# Supplementary Note: Sequential Substitutions in a Nanobody Directed at a Bacterial PaaI Family Thioesterase

The target was a PaaI family thioesterase from bacteria, and the binder was a nanobody of 116 residues. Enzymes of this family typically cleave thioesters of coenzyme A. Residues are numbered sequentially along each chain as shown, not by an antibody numbering scheme.

Target sequence: MSQERVDSLNEFAREKHPGLVGVELLSCGPEEVTGRLDVRAELVAGTGFLWAPVVVTLADWLCAAGTPLHTPDGSSFTTIEFKSNFLGTVREGGAIFGRARPVHAGRTTQVWDVEVSDEGSGRTIALFRATQMILPPRS

Starting nanobody sequence: EVQLVESGGGLVQAGGSLRLFCAASGFTLKSNSMAWLRQAPGKRREWVALIRRRGSASYADSVKDRFTISRDNAKNTVSLQMNSLKPEDTAIYFCARFTIFLQMLWGQGTQVTVSS

A model of the two together, with the target as the first chain:
């Protein structure tokens, strides 16, 4: 069930922003969504370190992938707020790993936390939180 | 009411061909990415093919070069041409829609049986 969703979403995203950036979804369940990406030359700033908004792309996609698992069929959602605190970075040639968890999954809102880490060292490089507004299906 | 209805399944000998159809109602196919998945007896449902809104297609390795997904936006249908069929292709085939909110909606499926 969850692997089917992971494979389908990775193919769905291949020609959209998350896929073009290189985000790979690894797992997708109601309690946790994980993903990764390789830090290639096109994603780094002039310093050789990962461009900070790429971290946001990974984190936001993980939240989006998980949100429907807590959302009634036919409902829609939109992100109304997110914030990221950048605590470290990764050089070209490295990789980042994200782990998203719902901290609140209510009828009208969901709040998701994502910890992003350096895949090689395990060191946390960003903390991210997003709020999703859940809109009911049209009657 | 949003619905996906698959058709075109049946019994075919190995090496043969079948064409599956998926009719969409309650939404416009043109604005959506569409997929075919299949579930063989005792196995997990697996992705087979995807056709994007702009028409590019992707295929699972096991069916690449044998299956072709296509869309007909005027008829609001998606089809799957299956050539060089093998007994391993025996499965219930499902049409699926990805909504812009990342929900997957499924049809009821159509049985394909490939005899050796």

All structures and all effects on binding described here were computed by a structure prediction model; none was measured in the laboratory.

In the starting design, the nanobody was modelled against a helical face of the target and an adjoining loop. Phe98, Phe101 and Leu102 of CDR3 supplied most of the hydrophobic contact. Phe98 met the target's Ser8, Leu9 and Phe12; Phe101 lay against its Ser76 and Phe77; and Leu102 reached its Leu9, Phe12, Trp61 and Ala64. Gln103 extended to the target loop around Pro72 and Gly74. In CDR2, Arg52, Ser56 and Ser58 faced the acidic target residues Glu11 and Glu15, while framework residues Leu37, Arg45 and Trp106 bordered target Glu4. Each design below was compared with the incumbent, the best design up to that point.

## 1. Substitutions L50I, R54N, S58T and F98L

Three substitutions fell in CDR2 and one in CDR3. Leu50 made only slight contact with target Glu11 and Phe12, Arg54 had no steady partner, Ser58 hydrogen-bonded to target Glu11, and Phe98 covered target Ser8, Leu9 and Phe12. Together, the four were predicted to be detrimental to binding relative to the incumbent, which was retained. The model did not place the altered interface reliably, so no new contacts could be read. Loss of the aromatic ring at position 98 may have contributed, but the individual effects cannot be separated.

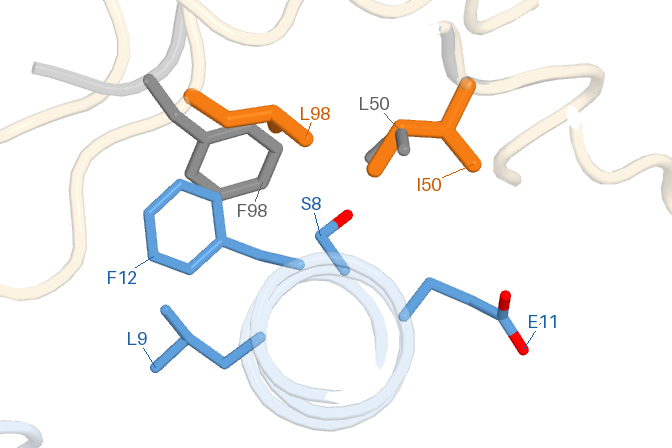
Close-up of F98L and L50I, with the variant laid onto the earlier design's pose, showing the old side chains in gray, the new ones in orange and target residues Ser8, Leu9, Glu11 and Phe12 in blue. Here and below, any dashes link polar atoms that lie close in one sampled model; the discussion ignores those that don't recur across predictions.

## 2. Substitutions S33K, R52I, F101W and L102P

Ser33 of CDR1 rested against target Phe12. Arg52 formed salt bridges with target Glu11 and Glu15 and hydrogen-bonded to the backbone of Glu11. In CDR3, Phe101 touched target Ser76 and Phe77, while Leu102 filled the area around Leu9, Phe12, Trp61 and Ala64 and used its own backbone to hydrogen-bond to Arg5. In terms of binding, the combination was computed to be a step backward, and the incumbent stayed in place. No dependable arrangement was obtained for the new residues. One plausible factor was R52I, which removed a positive charge facing two acidic residues.

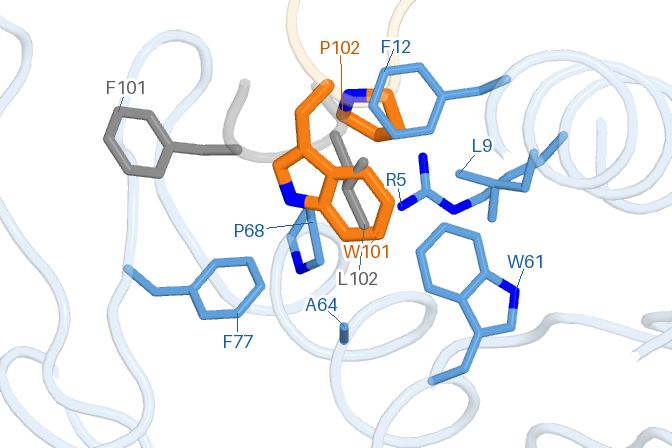
Close-up of L102P and F101W, with target residues Arg5, Leu9, Phe12, Trp61, Ala64, Pro68 and Phe77.

## 3. Substitutions L50G, R52F, S56T and F98W

This design changed three CDR2 positions and one in CDR3. The incumbent had the minor Leu50 contact with target Glu11 and Phe12, the Arg52 salt bridges to Glu11 and Glu15, a hydrogen bond from Ser56 to Glu15, and the Phe98 contacts with Ser8, Leu9 and Phe12. With all four residues altered, the binder's predicted grip on the target was loosened, and the design was not carried forward. Its interface could not be modelled with confidence. The larger indole ring at position 98 may have fitted poorly where phenylalanine had been, although any of the other three changes could also have been responsible.

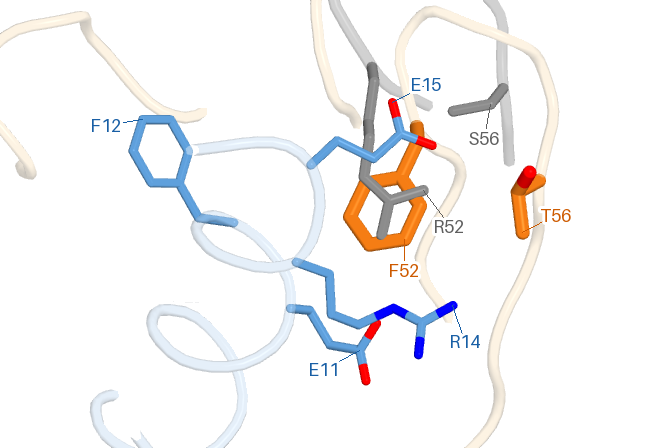
Close-up of R52F and S56T, with target residues Glu11, Phe12, Arg14 and Glu15.

## 4. Substitutions S56R, S58E, F101W and L102A

Ser56 and Ser58 of CDR2 hydrogen-bonded to target Glu15 and Glu11, respectively. Phe101 touched target Ser76 and Phe77, and Leu102 occupied the hydrophobic area formed by Leu9, Phe12, Trp61 and Ala64. The set was likely detrimental to binding relative to the incumbent, according to the model, and the incumbent remained unchanged. The contacts of the new side chains were left unresolved. S58E placed a negative charge where the partner had been a glutamate, so repulsion was a reasonable suspect, but not an isolated one.

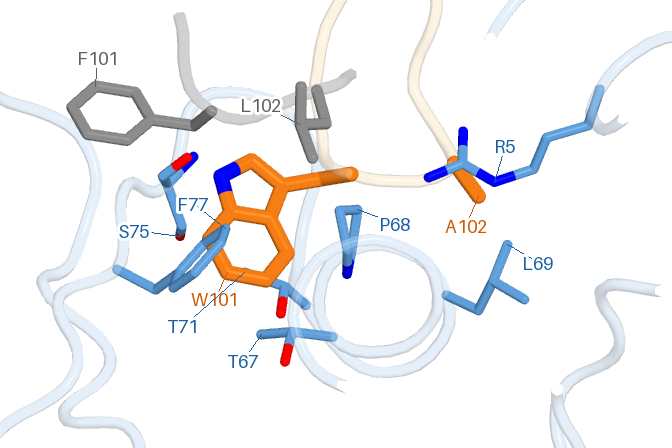
Close-up of L102A and F101W, with the variant laid onto the earlier design's pose and target residues Arg5, Thr67, Pro68, Leu69, Thr71, Ser75 and Phe77.

## 5. Substitutions R52N, F101V, Q103T and M104P

Arg52 again contributed its contacts with target Glu11 and Glu15, and Phe101 those with Ser76 and Phe77. Gln103 lay against target Pro68, and its side chain hydrogen-bonded to the backbone of Pro72 and Gly74. Met104 touched Ser8. In terms of binding, the four substitutions together were predicted to be a step backward from the incumbent, which was kept. The model again gave no trustworthy view of the new contacts. The shorter Thr103 may have been unable to span the distance to the target loop, but the cause could not be assigned to one position.

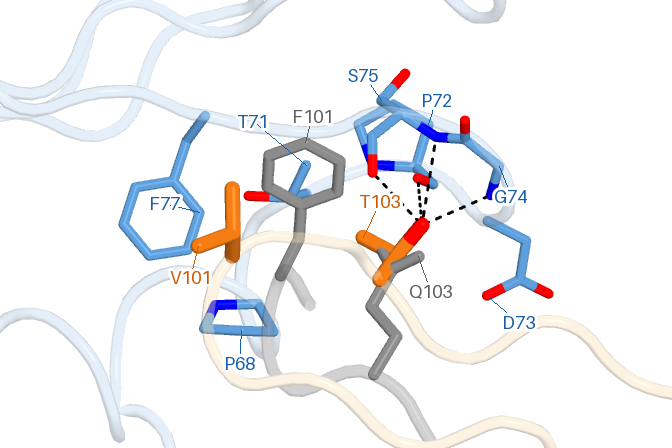
Close-up of Q103T and F101V, with target residues Pro68, Thr71, Pro72, Asp73, Gly74, Ser75 and Phe77.

## 6. Substitutions F98I, F101L, L102Q and Q103K

All four substitutions lay in CDR3. They replaced Phe98 over target Ser8, Leu9 and Phe12; Phe101 over Ser76 and Phe77; Leu102 in the Leu9, Phe12, Trp61 and Ala64 area; and Gln103 at the Pro68 to Gly74 stretch. The binder's grip on the target was predicted to be greatly tightened, and this design became the new incumbent.

Ile98 kept contact with target Ser8 and Phe12, and Leu101 with Phe77. Gln102 now met Ser76, and its side chain hydrogen-bonded to the backbone of Gly74. Lys103 stayed against Pro68, hydrogen-bonded to the backbone of Thr71 and formed a salt bridge with Asp73. The unchanged Ile100 gained contacts with Leu9, Phe12 and Trp61. The likely benefit was a better match of character, with polar and charged residues at the loop and an aliphatic one on the helices, though no single substitution can be credited.

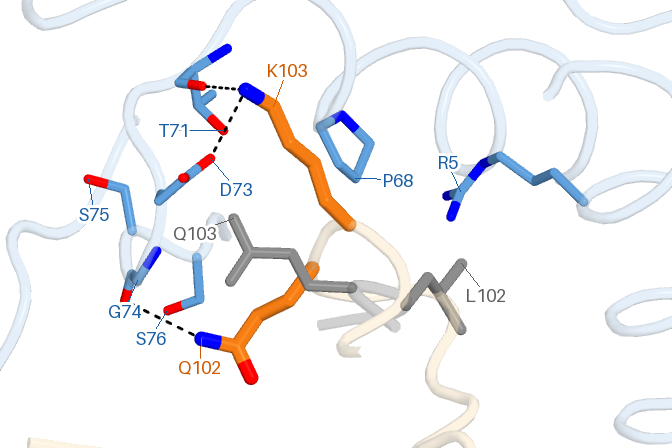
Close-up of L102Q and Q103K, with target residues Arg5, Pro68, Thr71, Asp73, Gly74, Ser75 and Ser76.

## 7. Substitution Q102S

Gln102, in CDR3, hydrogen-bonded to the backbone of target Gly74 and lay against Ser76. Its replacement by serine was likely neutral for binding, by the model's estimate, and the incumbent was retained. Ser102 made only marginal contact with target Arg5, Pro68 and Ser75. The glutamine contacts therefore did not appear essential, perhaps because a small polar residue was also compatible with this setting.

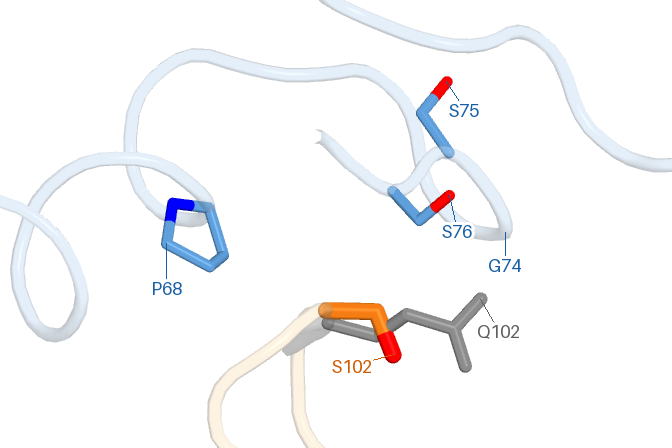
Close-up of Q102S, with target residues Pro68, Gly74, Ser75 and Ser76.

## 8. Substitution S56L

Ser56, in CDR2, hydrogen-bonded to target Glu15. In terms of binding, S56L was predicted to be neither a gain nor a loss, so the incumbent did not change. Leu56 found no steady partner on the target, while neighbouring Ser58 came into contact with Glu11. The hydrogen bond to Glu15 probably contributed little on balance.

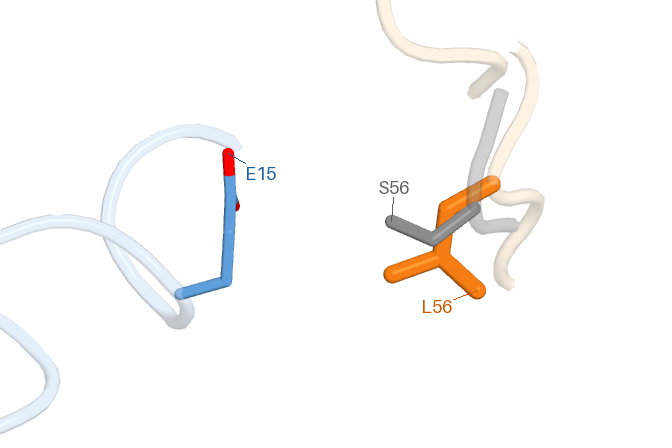
Close-up of S56L, with target residue Glu15.

## 9. Substitution I98T

Ile98, in CDR3, lay against target Ser8 and Phe12. With threonine in its place, the predicted grip of the binder was loosened, and the incumbent was kept. Thr98 only grazed Ser8, Leu9 and Phe12. Elsewhere, the backbone of Ile100 gained a hydrogen bond to target Arg5, and Met104 gained contact with Glu4, but these did not offset the change. Threonine is more polar than isoleucine, which probably weakened the hydrophobic contact with Phe12.

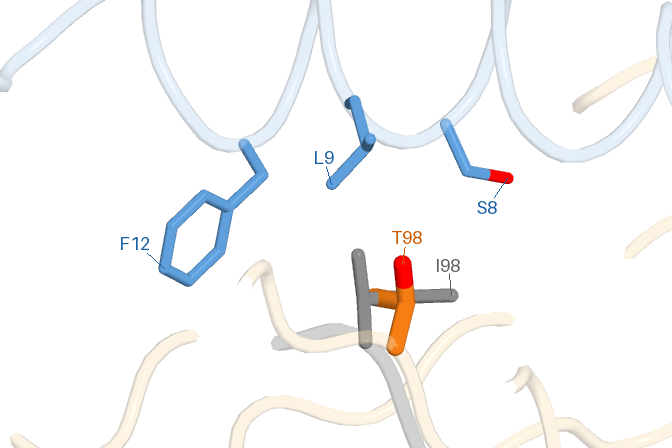
Close-up of I98T, with target residues Ser8, Leu9 and Phe12.

## 10. Substitution Q102M

This design returned to Gln102, with its hydrogen bond to the backbone of target Gly74 and its contact with Ser76. Q102M was predicted to be strongly detrimental to binding relative to the incumbent, and was not carried forward. No reliable placement of Met102 emerged. Since the serine variant had also given up the glutamine contacts without a predicted cost, the hydrophobic character of methionine was the likelier problem.

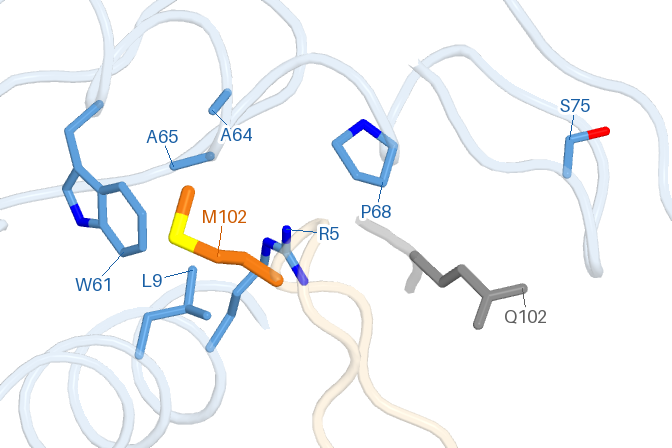
Close-up of Q102M, with the variant laid onto the earlier design's pose and target residues Arg5, Leu9, Trp61, Ala64, Ala65, Pro68 and Ser75.

## 11. Substitution Q102L

The same glutamine, bound to target Gly74 and resting on Ser76, was replaced by leucine, the residue present in the starting design. In terms of binding, Q102L was computed to be a large step backward, leaving the incumbent in place. The position of Leu102 was not resolved with confidence. Leucine had been part of the starting interface, so its poor result here may have reflected the altered CDR3 around it.

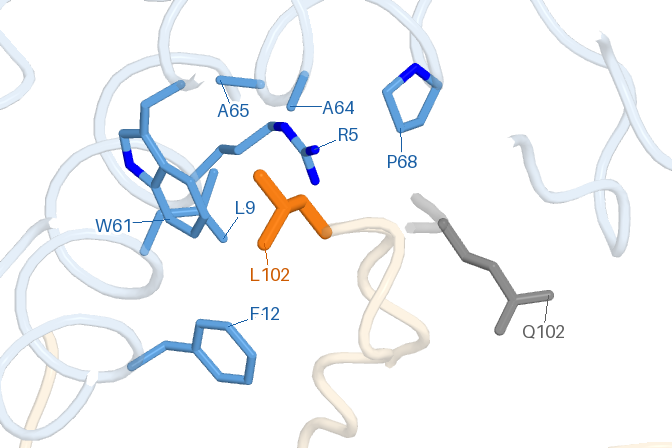
Close-up of Q102L, with the variant laid onto the earlier design's pose and target residues Arg5, Leu9, Phe12, Trp61, Ala64, Ala65 and Pro68.

## 12. Substitution T99Y

Thr99, in CDR3, made only light contact with target Arg5, Leu9 and Phe12. T99Y altered the binder such that its predicted grip was loosened, and the incumbent stood. Tyr99 had only a faint contact with Phe12. Lys103 gained contact with Asp73, and Arg52 no longer sat close to the like-charged target Arg14. Neither change accounts for the poorer result, which the contacts leave unexplained.

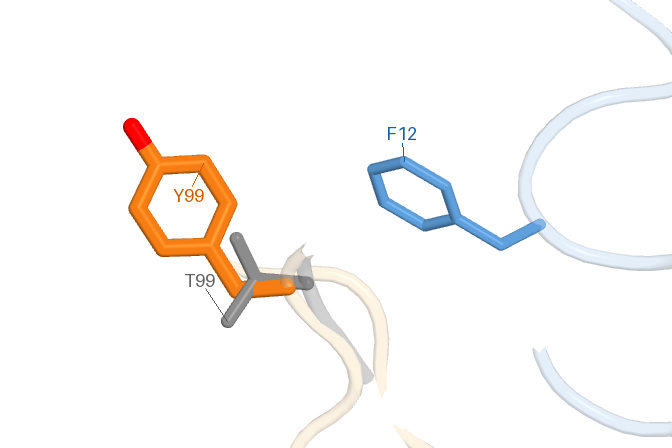
Close-up of T99Y, with target residue Phe12.

## 13. Substitution Q102W

Gln102, with its Gly74 hydrogen bond and Ser76 contact, was this time exchanged for tryptophan. Q102W was likely very detrimental to binding, as modelled, and the incumbent was retained. Trp102 could not be placed dependably. A large, mostly nonpolar side chain seemed ill suited to this position, in keeping with the results for methionine and leucine.

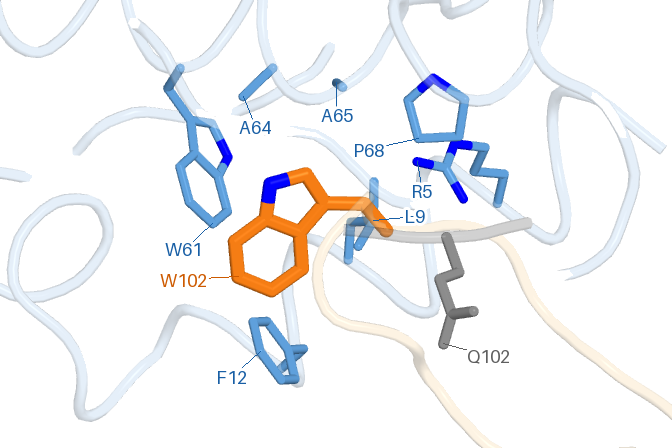
Close-up of Q102W, with the variant laid onto the earlier design's pose and target residues Arg5, Leu9, Phe12, Trp61, Ala64, Ala65 and Pro68.

## 14. Substitution R52S

In the incumbent, Arg52 of CDR2 formed a salt bridge with target Glu15 and hydrogen-bonded to the backbone of Glu11, but it also lay close to the positively charged Arg14. In terms of binding, R52S was predicted to be an improvement, and the design became the new incumbent. Ser52 had no steady contact with the target. Relief of the repulsion from Arg14 may have outweighed the lost interactions.

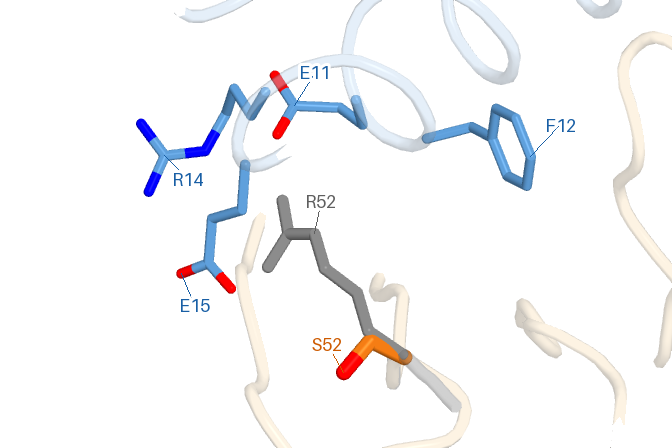
Close-up of R52S, with target residues Glu11, Phe12, Arg14 and Glu15.

## 15. Substitution S33M

Ser33, in CDR1, rested against target Phe12. With methionine there, the binder's predicted grip was greatly loosened, and the incumbent was kept. Met33 still touched Phe12, but Leu50 of CDR2 lost its own contact with that residue. The longer side chain may have crowded Leu50 away, although this single loss only partly explains so large an effect.

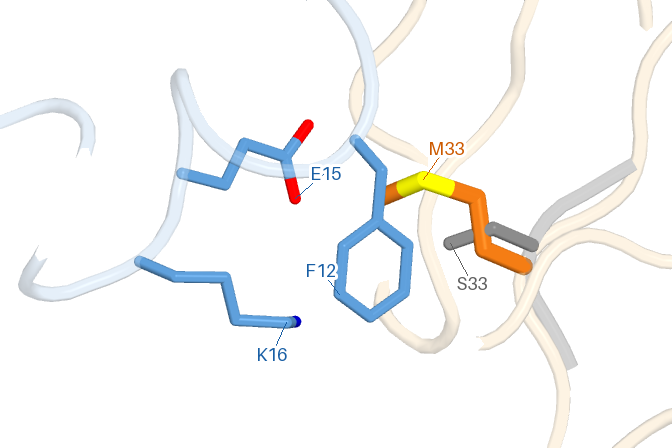
Close-up of S33M, with target residues Phe12, Glu15 and Lys16.

## Final design

The best design overall was the one from trial 14, which carried F98I, F101L, L102Q, Q103K and R52S. It was predicted to bind far better than the starting design, and its interface was modelled with moderate confidence.

Final nanobody sequence: EVQLVESGGGLVQAGGSLRLFCAASGFTLKSNSMAWLRQAPGKRREWVALISRRGSASYADSVKDRFTISRDNAKNTVSLQMNSLKPEDTAIYFCARITILQKMLWGQGTQVTVSS

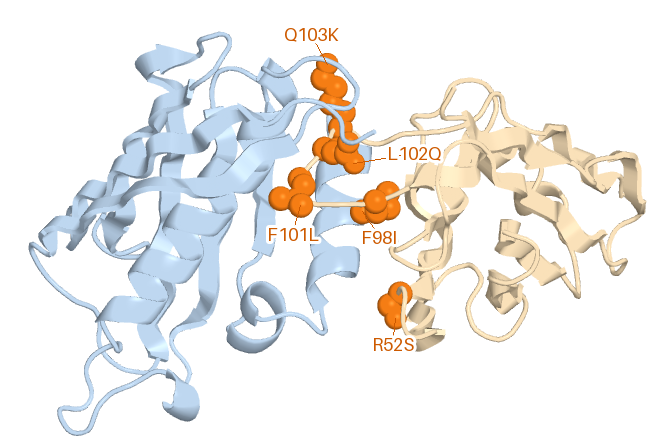
The whole final complex, with the target in pale blue, the binder in pale orange and the side chains that differ from the start shown as orange spheres.

## What this target wants from a binder

The predictions favored a CDR3 that divides its work between two surfaces. On the target's helices, around Leu9, Phe12 and Trp61, aliphatic side chains suited positions 98 and 100. Threonine at 98 was predicted to be worse when tested alone; leucine and tryptophan there failed only in combinations. Leu101 opposite Phe77 belonged to the successful set, but was never tested by itself.

At the loop from Thr71 to Ser76, polar and charged residues were favored. Lys103 paired with Asp73, though its separate contribution is unknown. Position 102 gave the clearest lesson: within the improved CDR3, glutamine and serine were predicted to be equivalent, whereas methionine, leucine and tryptophan were each much worse.

In CDR2, acidic neighbours did not guarantee a benefit from arginine. Serine at 52 was predicted to be better, plausibly because target Arg14 was close by. Position 56 tolerated leucine without apparent gain. Small residues were the safer choice at 33, where methionine was costly, and at 99, where tyrosine was unfavorable. The main things to avoid were therefore large hydrophobic residues at 102, added bulk at 33 and 99, and positive charge beside Arg14.